# Designing an antibody Fv against a cupin domain

How can one binding surface cover exposed nonpolar side chains while also accommodating the charged groups around them? The site considered here, on a cupin type-2 domain-containing protein from Streptosporangiaceae, poses that problem. Aromatic rings and prolines share it with glutamates, lysine and arginine. Burying the nonpolar groups is generally favorable, whereas taking water away from a charge is costly unless a polar partner replaces it.

Target sequence: MTVSKGVDAPAIEFDGVTFRPLAVPSRGTKELAVWRAELPPGRTGAEHTVTREEVLLVVKGTVSGVIDGEPCVAGPGDVIIFPADTVGQFGNASHTEPVEFVCCTSAGVQGLVGDEKITPPWSV

Starting binder: VH: EVQLEQSGAELMKPGASVKISCKATGYISPFLLIEWIKQRPGHSLEWIGEIHIYFDVTYYNEKVKGKVTFTADASSNTAYMQLSSLTSEDSAVYYCARWDADDKYWGQGTTLTVSS VL: DIELTQSPATLSVTPGDSVSLSCRASQSVGKELHWYQQKSHESPRLLIKYASKLASGIPSRFSGSGSGTDFTLSINSVETEDFGVYFCQQTYLYPYTFGGGTKLDIK

In silico complex, binder last:
Amino acid sequence: MTVSKGVDAPAIEFDGVTFRPLAVPSRGTKELAVWRAELPPGRTGAEHTVTREEVLLVVKGTVSGVIDGEPCVAGPGDVIIFPADTVGQFGNASHTEPVEFVCCTSAGVQGLVGDEKITPPWSV
Amino acid sequence: EVQLEQSGAELMKPGASVKISCKATGYISPFLLIEWIKQRPGHSLEWIGEIHIYFDVTYYNEKVKGKVTFTADASSNTAYMQLSSLTSEDSAVYYCARWDADDKYWGQGTTLTVSS
Amino acid sequence: DIELTQSPATLSVTPGDSVSLSCRASQSVGKELHWYQQKSHESPRLLIKYASKLASGIPSRFSGSGSGTDFTLSINSVETEDFGVYFCQQTYLYPYTFGGGTKLDIK
Repeated sequence: MTVSKGVDAPAIEFDGVTFRPLAVPSRGTKELAVWRAELPPGRTGAEHTVTREEVLLVVKGTVSGVIDGEPCVAGPGDVIIFPADTVGQFGNASHTEPVEFVCCTSAGVQGLVGDEKITPPWSV
Repeated sequence: EVQLEQSGAELMKPGASVKISCKATGYISPFLLIEWIKQRPGHSLEWIGEIHIYFDVTYYNEKVKGKVTFTADASSNTAYMQLSSLTSEDSAVYYCARWDADDKYWGQGTTLTVSS
Repeated sequence: DIELTQSPATLSVTPGDSVSLSCRASQSVGKELHWYQQKSHESPRLLIKYASKLASGIPSRFSGSGSGTDFTLSINSVETEDFGVYFCQQTYLYPYTFGGGTKLDIK
């Protein structure tokens, strides 16, 4: 299989965010994990650290965020570079428009949320 | 305190199927992830795969595809591993395991014996 | 799959000796390498996480070092309770894999 059909990707809901795994180990990759995330208006995601470098390609709307205390803003076509072992938080400050972005990272990535290290279900 | 309680030993015939359970107690997270590990007598540990209980997301070692199926009952924090078409090569101790914030915890193991 | 090669396969020592056990990965696993101890008829027990971090409740005579492909578990002044089999595991890429083990025996 060389094409992962987006319409067949399951929706995984967590903390108000919808995650859709696109190209992840359970869907045919060996080294990469790629998923889509949708943030409804006004939603801010959880503060977390990632164990592998992650990029966020913004498809729709505007992402506002903080990486190691430094604010960032990205719109459609922009990419946020989220380095491994830094603390990040990303959200949607619009009260009217949703945000959509595509995350790309290494297969095997884990997240630290508080003191808990987790394997994101949307990365597997 | 985190604990993993596995179902008891099984004696099975070749060709049968068996289902082993692993119940988690103590600290429970929406990201509860149960791993399964096989150990044949005198052999090393073999990682079988894992299941996210609440999201029902699974990953299987390619070596066990078609042999093993993971399921879960989120309401009881219990993971299940079903082995099908049993052969003598499936005779082993099967462990479940999980990480908490600080440590890795292992179930007590379930001994499966497949003999004619 | 990432292959982990442990050496030696068996190590016979007298209590009080200090020992080092080796785990070599077929490709880099960063620091995502863990060490377990398994005594006869027991479940494995985590000793060292992420190459060098001591697990909760593990005596300080155990230590781990390394990154990438070469990792070492050290036991300073072996005690009688330390005899058993030691396994390394990588959690860098799926499928996760274990080494073949090192048996620590009384001389």

HC and LC denote the binder's heavy and light chains, and numbering runs sequentially along each chain rather than following an antibody scheme. All structures and binding effects here are computed by structure prediction, and none is measured in a laboratory.

In the starting model, HC CDR-H1 and CDR-H2 cover a largely nonpolar patch around target Phe14 and Pro121 and also reach target Glu116. The LC meets target Arg52, Lys117, Pro25 and Val124. Each variant is built from and compared with the reference, the best design so far, which is initially the starting binder.

## Variant 1: HC Phe31→Met and HC His52→Glu

The variant with HC Phe31→Met and HC His52→Glu is classed as strongly affinity-reducing in the prediction. In the reference, HC Phe31 of CDR-H1 nestles against target Phe14, Ile118, Pro121 and Trp122. HC His52 of CDR-H2 hydrogen-bonds to the backbone of target Thr119 and rests against that residue and Pro121.

The variant cannot be placed reliably on the target, so its contacts are unknown. Methionine lacks a flat ring, and glutamate brings charge near a nonpolar surface. Either could be responsible.

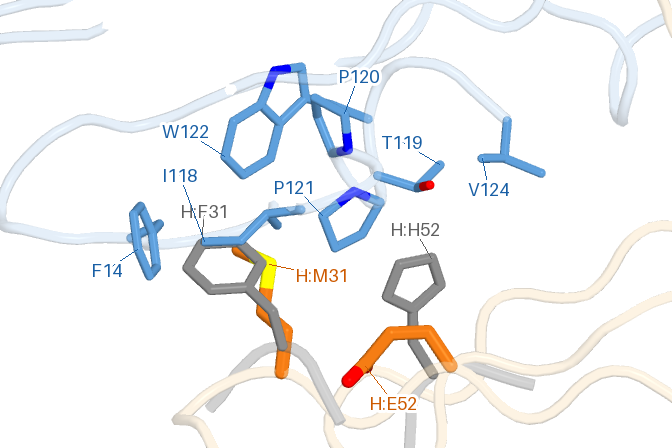
HC Phe31→Met and HC His52→Glu near target Phe14, Ile118, Thr119, Pro121 and Trp122, with old side chains in gray, new ones in orange and target residues in blue. These views use one predicted model apiece and draw its polar contacts as dashes; some don't hold up in repeat predictions, and the text doesn't count them.

## Variant 2: HC Leu33→Gly and LC Tyr50→Arg

The binder is altered by HC Leu33→Gly and LC Tyr50→Arg, and its predicted grip loosens greatly. HC Leu33 of CDR-H1 only grazes target Thr119 in the reference, while LC Tyr50 of CDR-L2 lies against target Lys117 and hydrogen-bonds to it.

No dependable binding geometry emerges. Arginine would set a positive charge beside the lysine, and glycine could make its loop more flexible, but the pair does not separate these explanations.

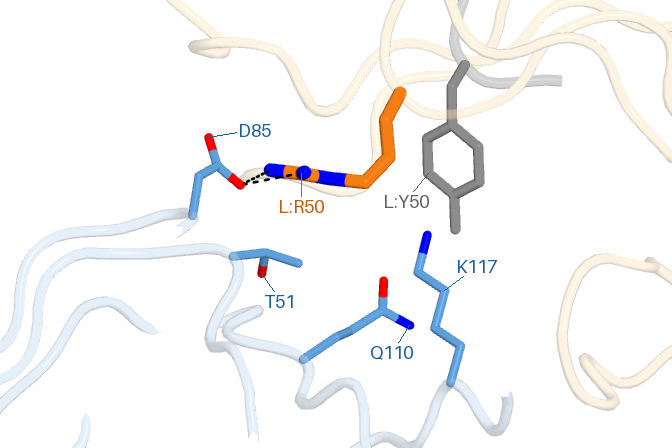
LC Tyr50→Arg with target Thr51, Asp85, Gln110 and Lys117.

## Variant 3: HC His52→Asn

HC His52→Asn is flagged for a large predicted loss of affinity. The smaller asparagine gives up the backbone hydrogen bond and the packing at target Thr119, and merely brushes Pro121. Elsewhere, LC Tyr50 gains a hydrogen bond to target Gln110.

This single change suggests that the histidine's contacts matter in the context of the present reference, and that the new bond does not make up for them.

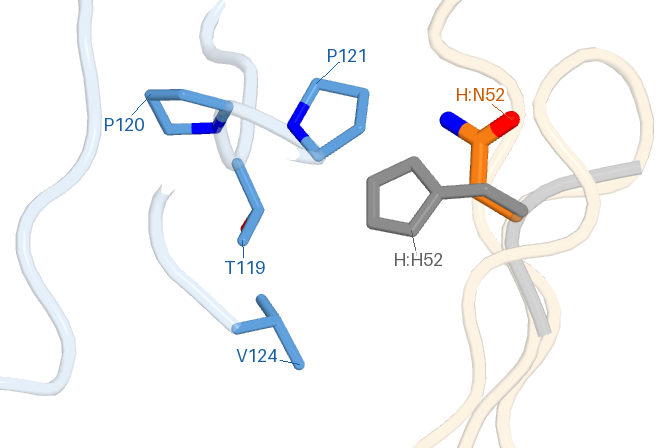
HC His52→Asn with target Thr119, Pro120, Pro121 and Val124.

## Variant 4: LC Glu32→Tyr

For LC Glu32→Tyr, computed affinity shows a steep decline from the reference. The glutamate, in CDR-L1, forms a salt bridge with target Arg52. With tyrosine in its place, the model finds no trustworthy pose.

Tyrosine can hydrogen-bond, but it is bulkier and carries no charge. The likely lesson is that the arginine needs its acidic partner.

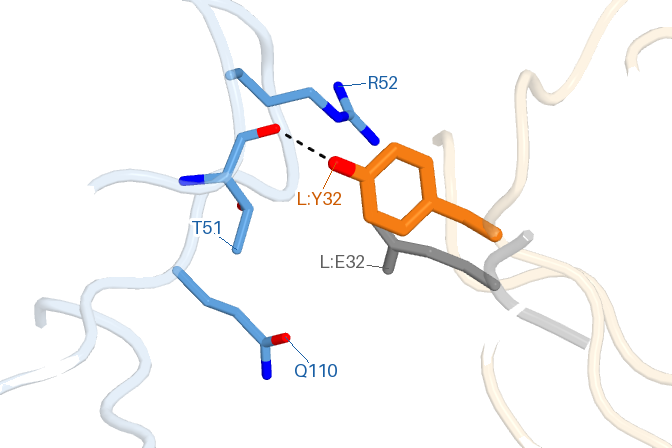
LC Glu32→Tyr with target Thr51, Arg52 and Gln110.

## Variant 5: HC Phe31→Ile and HC Tyr59→Phe

For binding to the target, HC Phe31→Ile with HC Tyr59→Phe is predicted to be highly detrimental. In the reference, HC Phe31 sits in the nonpolar patch, and HC Tyr59 of CDR-H2 covers target Pro25 and Val124. The variant's placement is too uncertain to give contacts.

Both replacements are hydrophobic, so hydrophobicity alone seems insufficient. The branched shape of isoleucine, the missing tyrosine hydroxyl or both may be at fault.

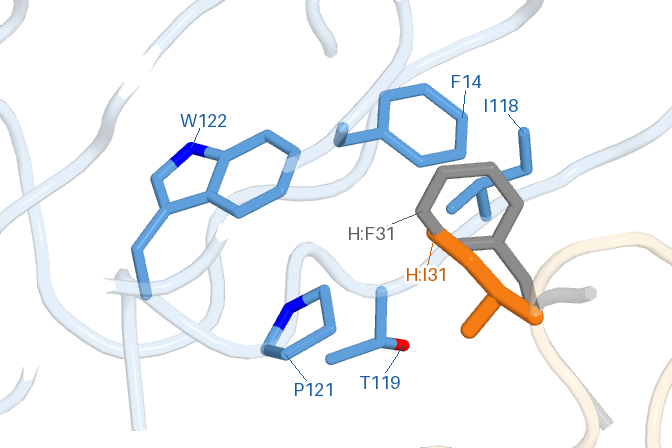
HC Phe31→Ile with target Phe14, Ile118, Thr119, Pro121 and Trp122.

## Variant 6: HC Ser29→Lys

The prediction classes HC Ser29→Lys as strongly affinity-reducing. The serine, in CDR-H1, hydrogen-bonds to target Glu116, whereas the lysine variant has no reliable pose.

Lysine complements glutamate in charge, but a salt bridge also needs suitable geometry. A long side chain may simply not fit where a short one already reaches.

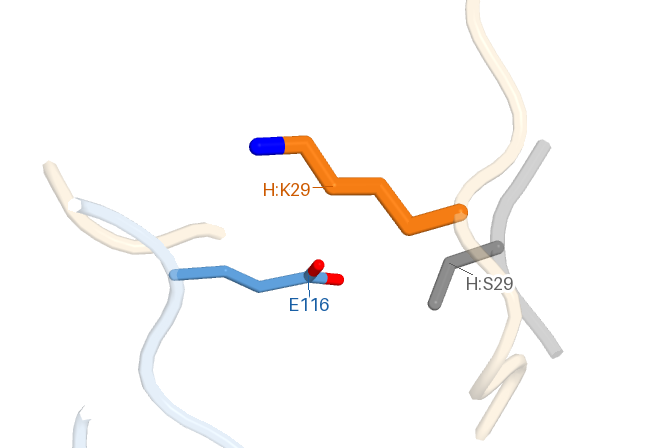
HC Ser29→Lys with target Glu116.

## Variant 7: HC Tyr27→Lys and HC Ala101→Tyr

With HC Tyr27→Lys and HC Ala101→Tyr, the binder's modelled grip loosens. HC Tyr27 of CDR-H1 both lies against target Glu116 and hydrogen-bonds to it, while the lysine makes no lasting contact. In CDR-H3, HC Ala101 only skims target Asp115, and the new tyrosine leans on target Lys117.

The lost contacts may outweigh the gained one, though neither change is isolated. Again, a lysine offered near Glu116 yields no observed salt bridge.

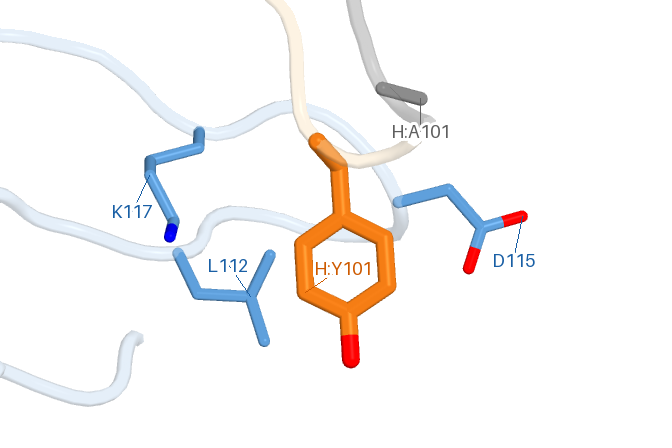
HC Ala101→Tyr with target Leu112, Asp115 and Lys117, the old binder being superimposed on the new pose.

## Variant 8: HC His52→Asn and HC Thr58→Ala

HC His52→Asn with HC Thr58→Ala is flagged for a large predicted affinity loss. Asparagine again forfeits the contacts with target Thr119 and only brushes Pro121. HC Thr58 of CDR-H2 lightly touches target Ser26 and Val124, and alanine keeps only the touch on Ser26.

HC Leu33 settles against Thr119, but HC Val57 loses Pro121 and HC Tyr59 loses Val124. Since the asparagine alone already does poorly on this reference, the alanine evidently offers no rescue.

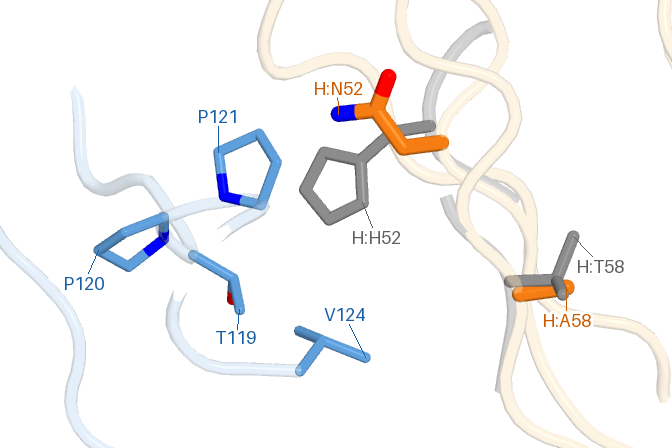
HC His52→Asn and HC Thr58→Ala with target Thr119, Pro120, Pro121 and Val124.

## Variant 9: HC Asp100→His

For HC Asp100→His, computed affinity shows an improvement over the reference. The aspartate, in CDR-H3, has no consistent target contact. Histidine hydrogen-bonds to target Glu116, while HC Ser29 gives up its own bond to that residue.

The gain plausibly comes from replacing a negative charge near the glutamate with a hydrogen-bond donor. This variant becomes the reference.

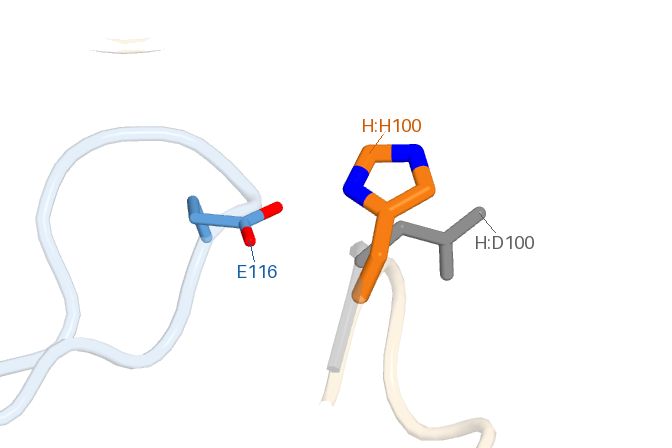
HC Asp100→His with target Glu116.

## Variant 10: HC Phe31→Trp and HC Thr58→Gly

For binding, HC Phe31→Trp with HC Thr58→Gly is predicted to be detrimental. Like phenylalanine, tryptophan meets target Phe14, Ile118, Pro121 and Trp122. Like threonine, glycine only grazes target Ser26 and Val124.

The contacts therefore do not explain the decline. A poorer fit of the larger ring and a more flexible CDR-H2 are both possible.

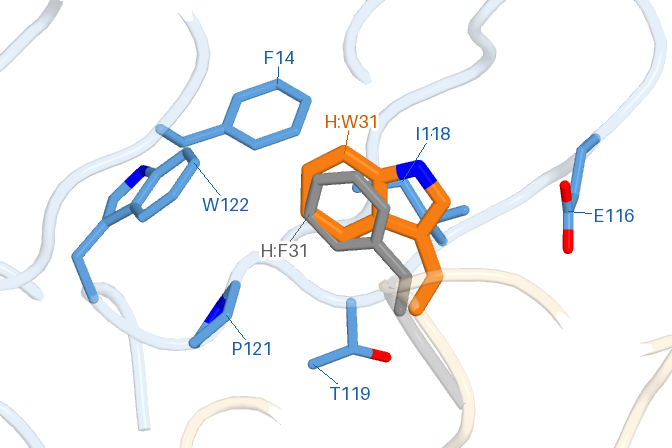
HC Phe31→Trp with target Phe14, Glu116, Ile118, Thr119, Pro121 and Trp122.

## Variant 11: HC His52→Asn and HC Asp103→Glu

The variant with HC His52→Asn and HC Asp103→Glu is classed as affinity-enhancing in the prediction. As before, asparagine drops the hydrogen bond and packing at target Thr119 and scarcely reaches Pro121. Neither acid at HC position 103, in CDR-H3, steadily contacts the target, and HC Tyr59 loses target Val124.

These contacts do not account for the gain. The asparagine that fares badly in variants 3 and 8 now accompanies HC His100 and HC Glu103, so its effect appears to depend on context. Both changes enter the reference, with neither credited alone.

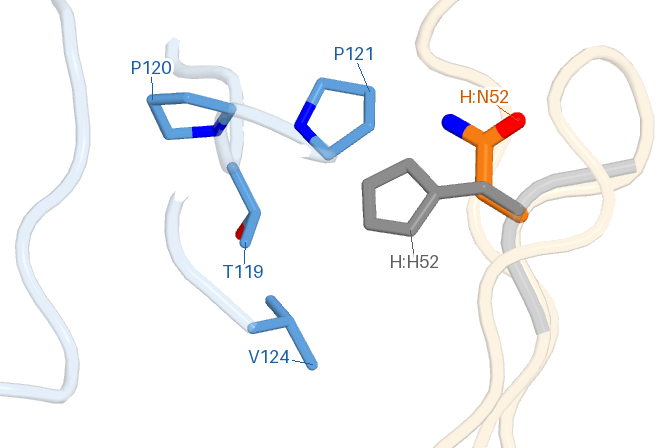
HC His52→Asn with target Thr119, Pro120, Pro121 and Val124.

## Variant 12: LC Tyr94→Phe

The binder is altered by LC Tyr94→Phe, and its predicted grip loosens. Either ring at this CDR-L3 position rests against target Pro25 and Val124, so the contacts leave the result unexplained.

Only the hydroxyl is removed. It may suit a partly solvated edge or help position the loop, although no hydrogen bond from it to the target is seen.

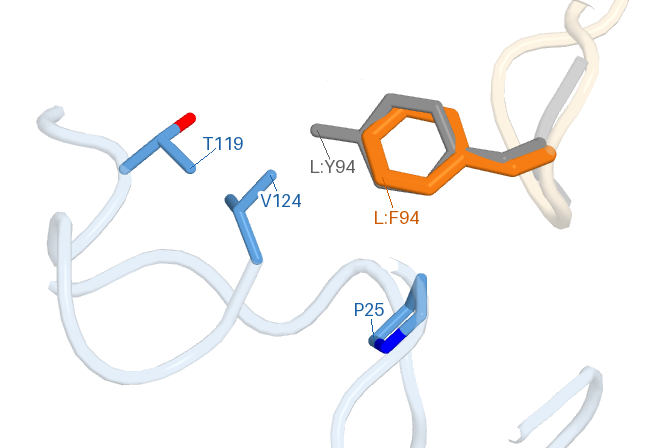
LC Tyr94→Phe with target Pro25, Thr119 and Val124.

## Variant 13: HC Leu33→Val and HC Tyr54→Asn

HC Leu33→Val with HC Tyr54→Asn is flagged for a predicted affinity gain. HC Leu33 lies against target Thr119 in the current reference, and the shorter valine has no persistent contact. HC position 54, in CDR-H2, makes no steady contact before or after.

Across the interface, LC Leu93 of CDR-L3 gains packing against target Glu31. The smaller side chains may let the Fv seat itself differently, but that is an inference about the pair. Both changes are carried into the reference.

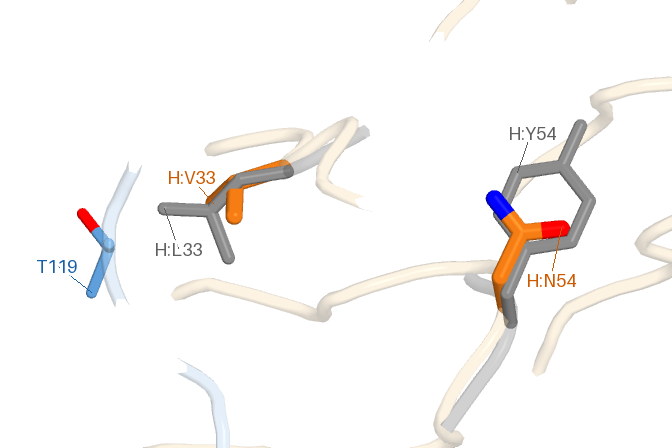
HC Leu33→Val and HC Tyr54→Asn with target Thr119.

## Variant 14: HC Tyr59→Glu and LC Tyr50→His

For HC Tyr59→Glu with LC Tyr50→His, computed affinity falls far below the reference. There, HC Tyr59 covers target Pro25 and LC Tyr50 hydrogen-bonds to target Lys117. The variant yields no credible pose.

Glutamate is a poor chemical match for proline's nonpolar ring, and the shorter histidine may not reach the lysine. Their separate costs are unknown.

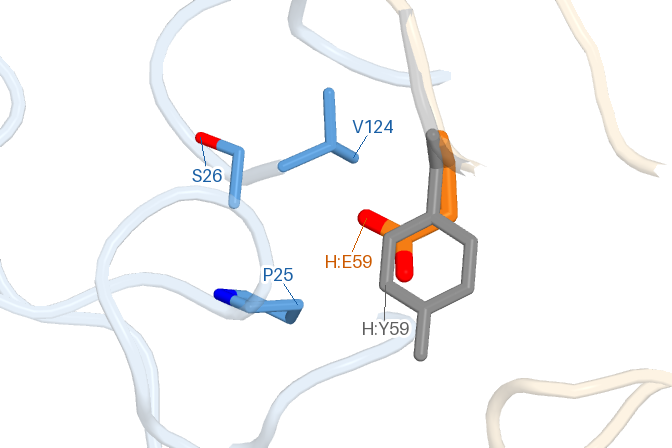
HC Tyr59→Glu with target Pro25, Ser26 and Val124.

## Variant 15: HC Tyr27→Trp and LC Tyr94→Gln

For binding, HC Tyr27→Trp with LC Tyr94→Gln is predicted to be highly detrimental. Tryptophan preserves the tyrosine's packing against target Glu116. Glutamine, however, loses target Pro25 and only brushes Val124, and LC Leu93 leaves target Glu31.

The visible losses cluster in CDR-L3, suggesting that a flexible amide cannot replace the ring there. A cost from the tryptophan cannot be excluded.

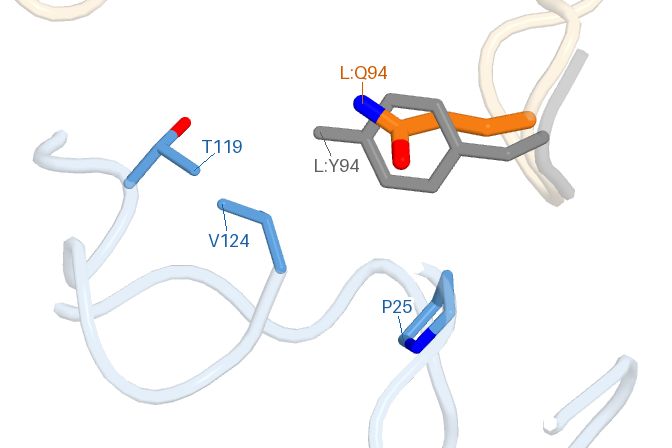
LC Tyr94→Gln with target Pro25, Thr119 and Val124.

## Variant 16: HC Tyr59→Val

The prediction classes HC Tyr59→Val as affinity-reducing. Tyrosine covers target Pro25, whereas valine contacts target Val124 instead. Neighboring contacts also disappear: HC Val57 loses target Pro121, LC Leu93 loses target Glu31, and LC Tyr94 loses Pro25.

This single change suggests that the tyrosine helps support packing by both chains, which a small branched side chain cannot do.

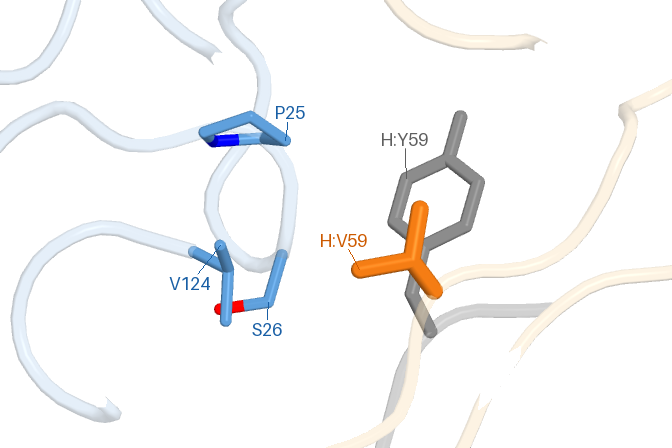
HC Tyr59→Val with target Pro25, Ser26 and Val124.

## The resulting design

The best design overall is variant 13, carrying HC Leu33→Val, HC His52→Asn, HC Tyr54→Asn, HC Asp100→His and HC Asp103→Glu. It is predicted to bind far better than the start, and its interface is modelled with confidence.

Final sequence: VH: EVQLEQSGAELMKPGASVKISCKATGYISPFLVIEWIKQRPGHSLEWIGEININFDVTYYNEKVKGKVTFTADASSNTAYMQLSSLTSEDSAVYYCARWHADEKYWGQGTTLTVSS VL: DIELTQSPATLSVTPGDSVSLSCRASQSVGKELHWYQQKSHESPRLLIKYASKLASGIPSRFSGSGSGTDFTLSINSVETEDFGVYFCQQTYLYPYTFGGGTKLDIK

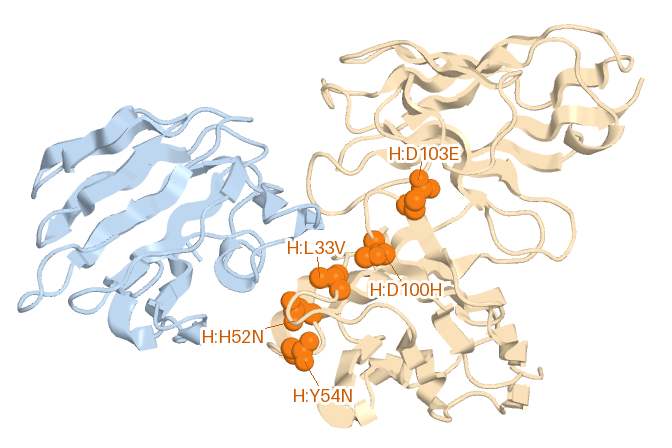
The whole final complex, with the target in pale blue, the binder in pale orange and side chains that differ from the start as orange spheres.

## What this target wants from a binder

The predictions favor well-fitted nonpolar cover. HC Phe31 meets target Phe14, Ile118, Pro121 and Trp122, and every variant replacing it fares worse, though always alongside another change. HC Phe55 covers target Ile12, Phe14 and Pro121, and HC Val57 covers Pro121 and Val124, but neither is tested by substitution. Around target Pro25, single changes support tyrosine at both HC position 59 and LC position 94. LC Leu93 adds packing against target Glu31 and Ala107.

For the charged residues, the predictions favor precisely placed partners. Target Arg52 takes an acid, LC Glu32, along with packing and a backbone hydrogen bond from LC Tyr92. Target Lys117 takes a hydrogen bond from LC Tyr50 and a salt bridge from HC Asp102. Target Glu116 takes the ring of HC Tyr27 and a hydrogen bond from HC His100, the only gain traced to a single change.

The predictions argue against removing the acid facing Arg52, trimming the tyrosines around Pro25, or adding lysine near Glu116 on the strength of charge alone. They favor smaller residues at HC positions 33, 52 and 54 only in the combinations tested, and HC His52→Asn shows why such a change needs judging against the particular design that receives it.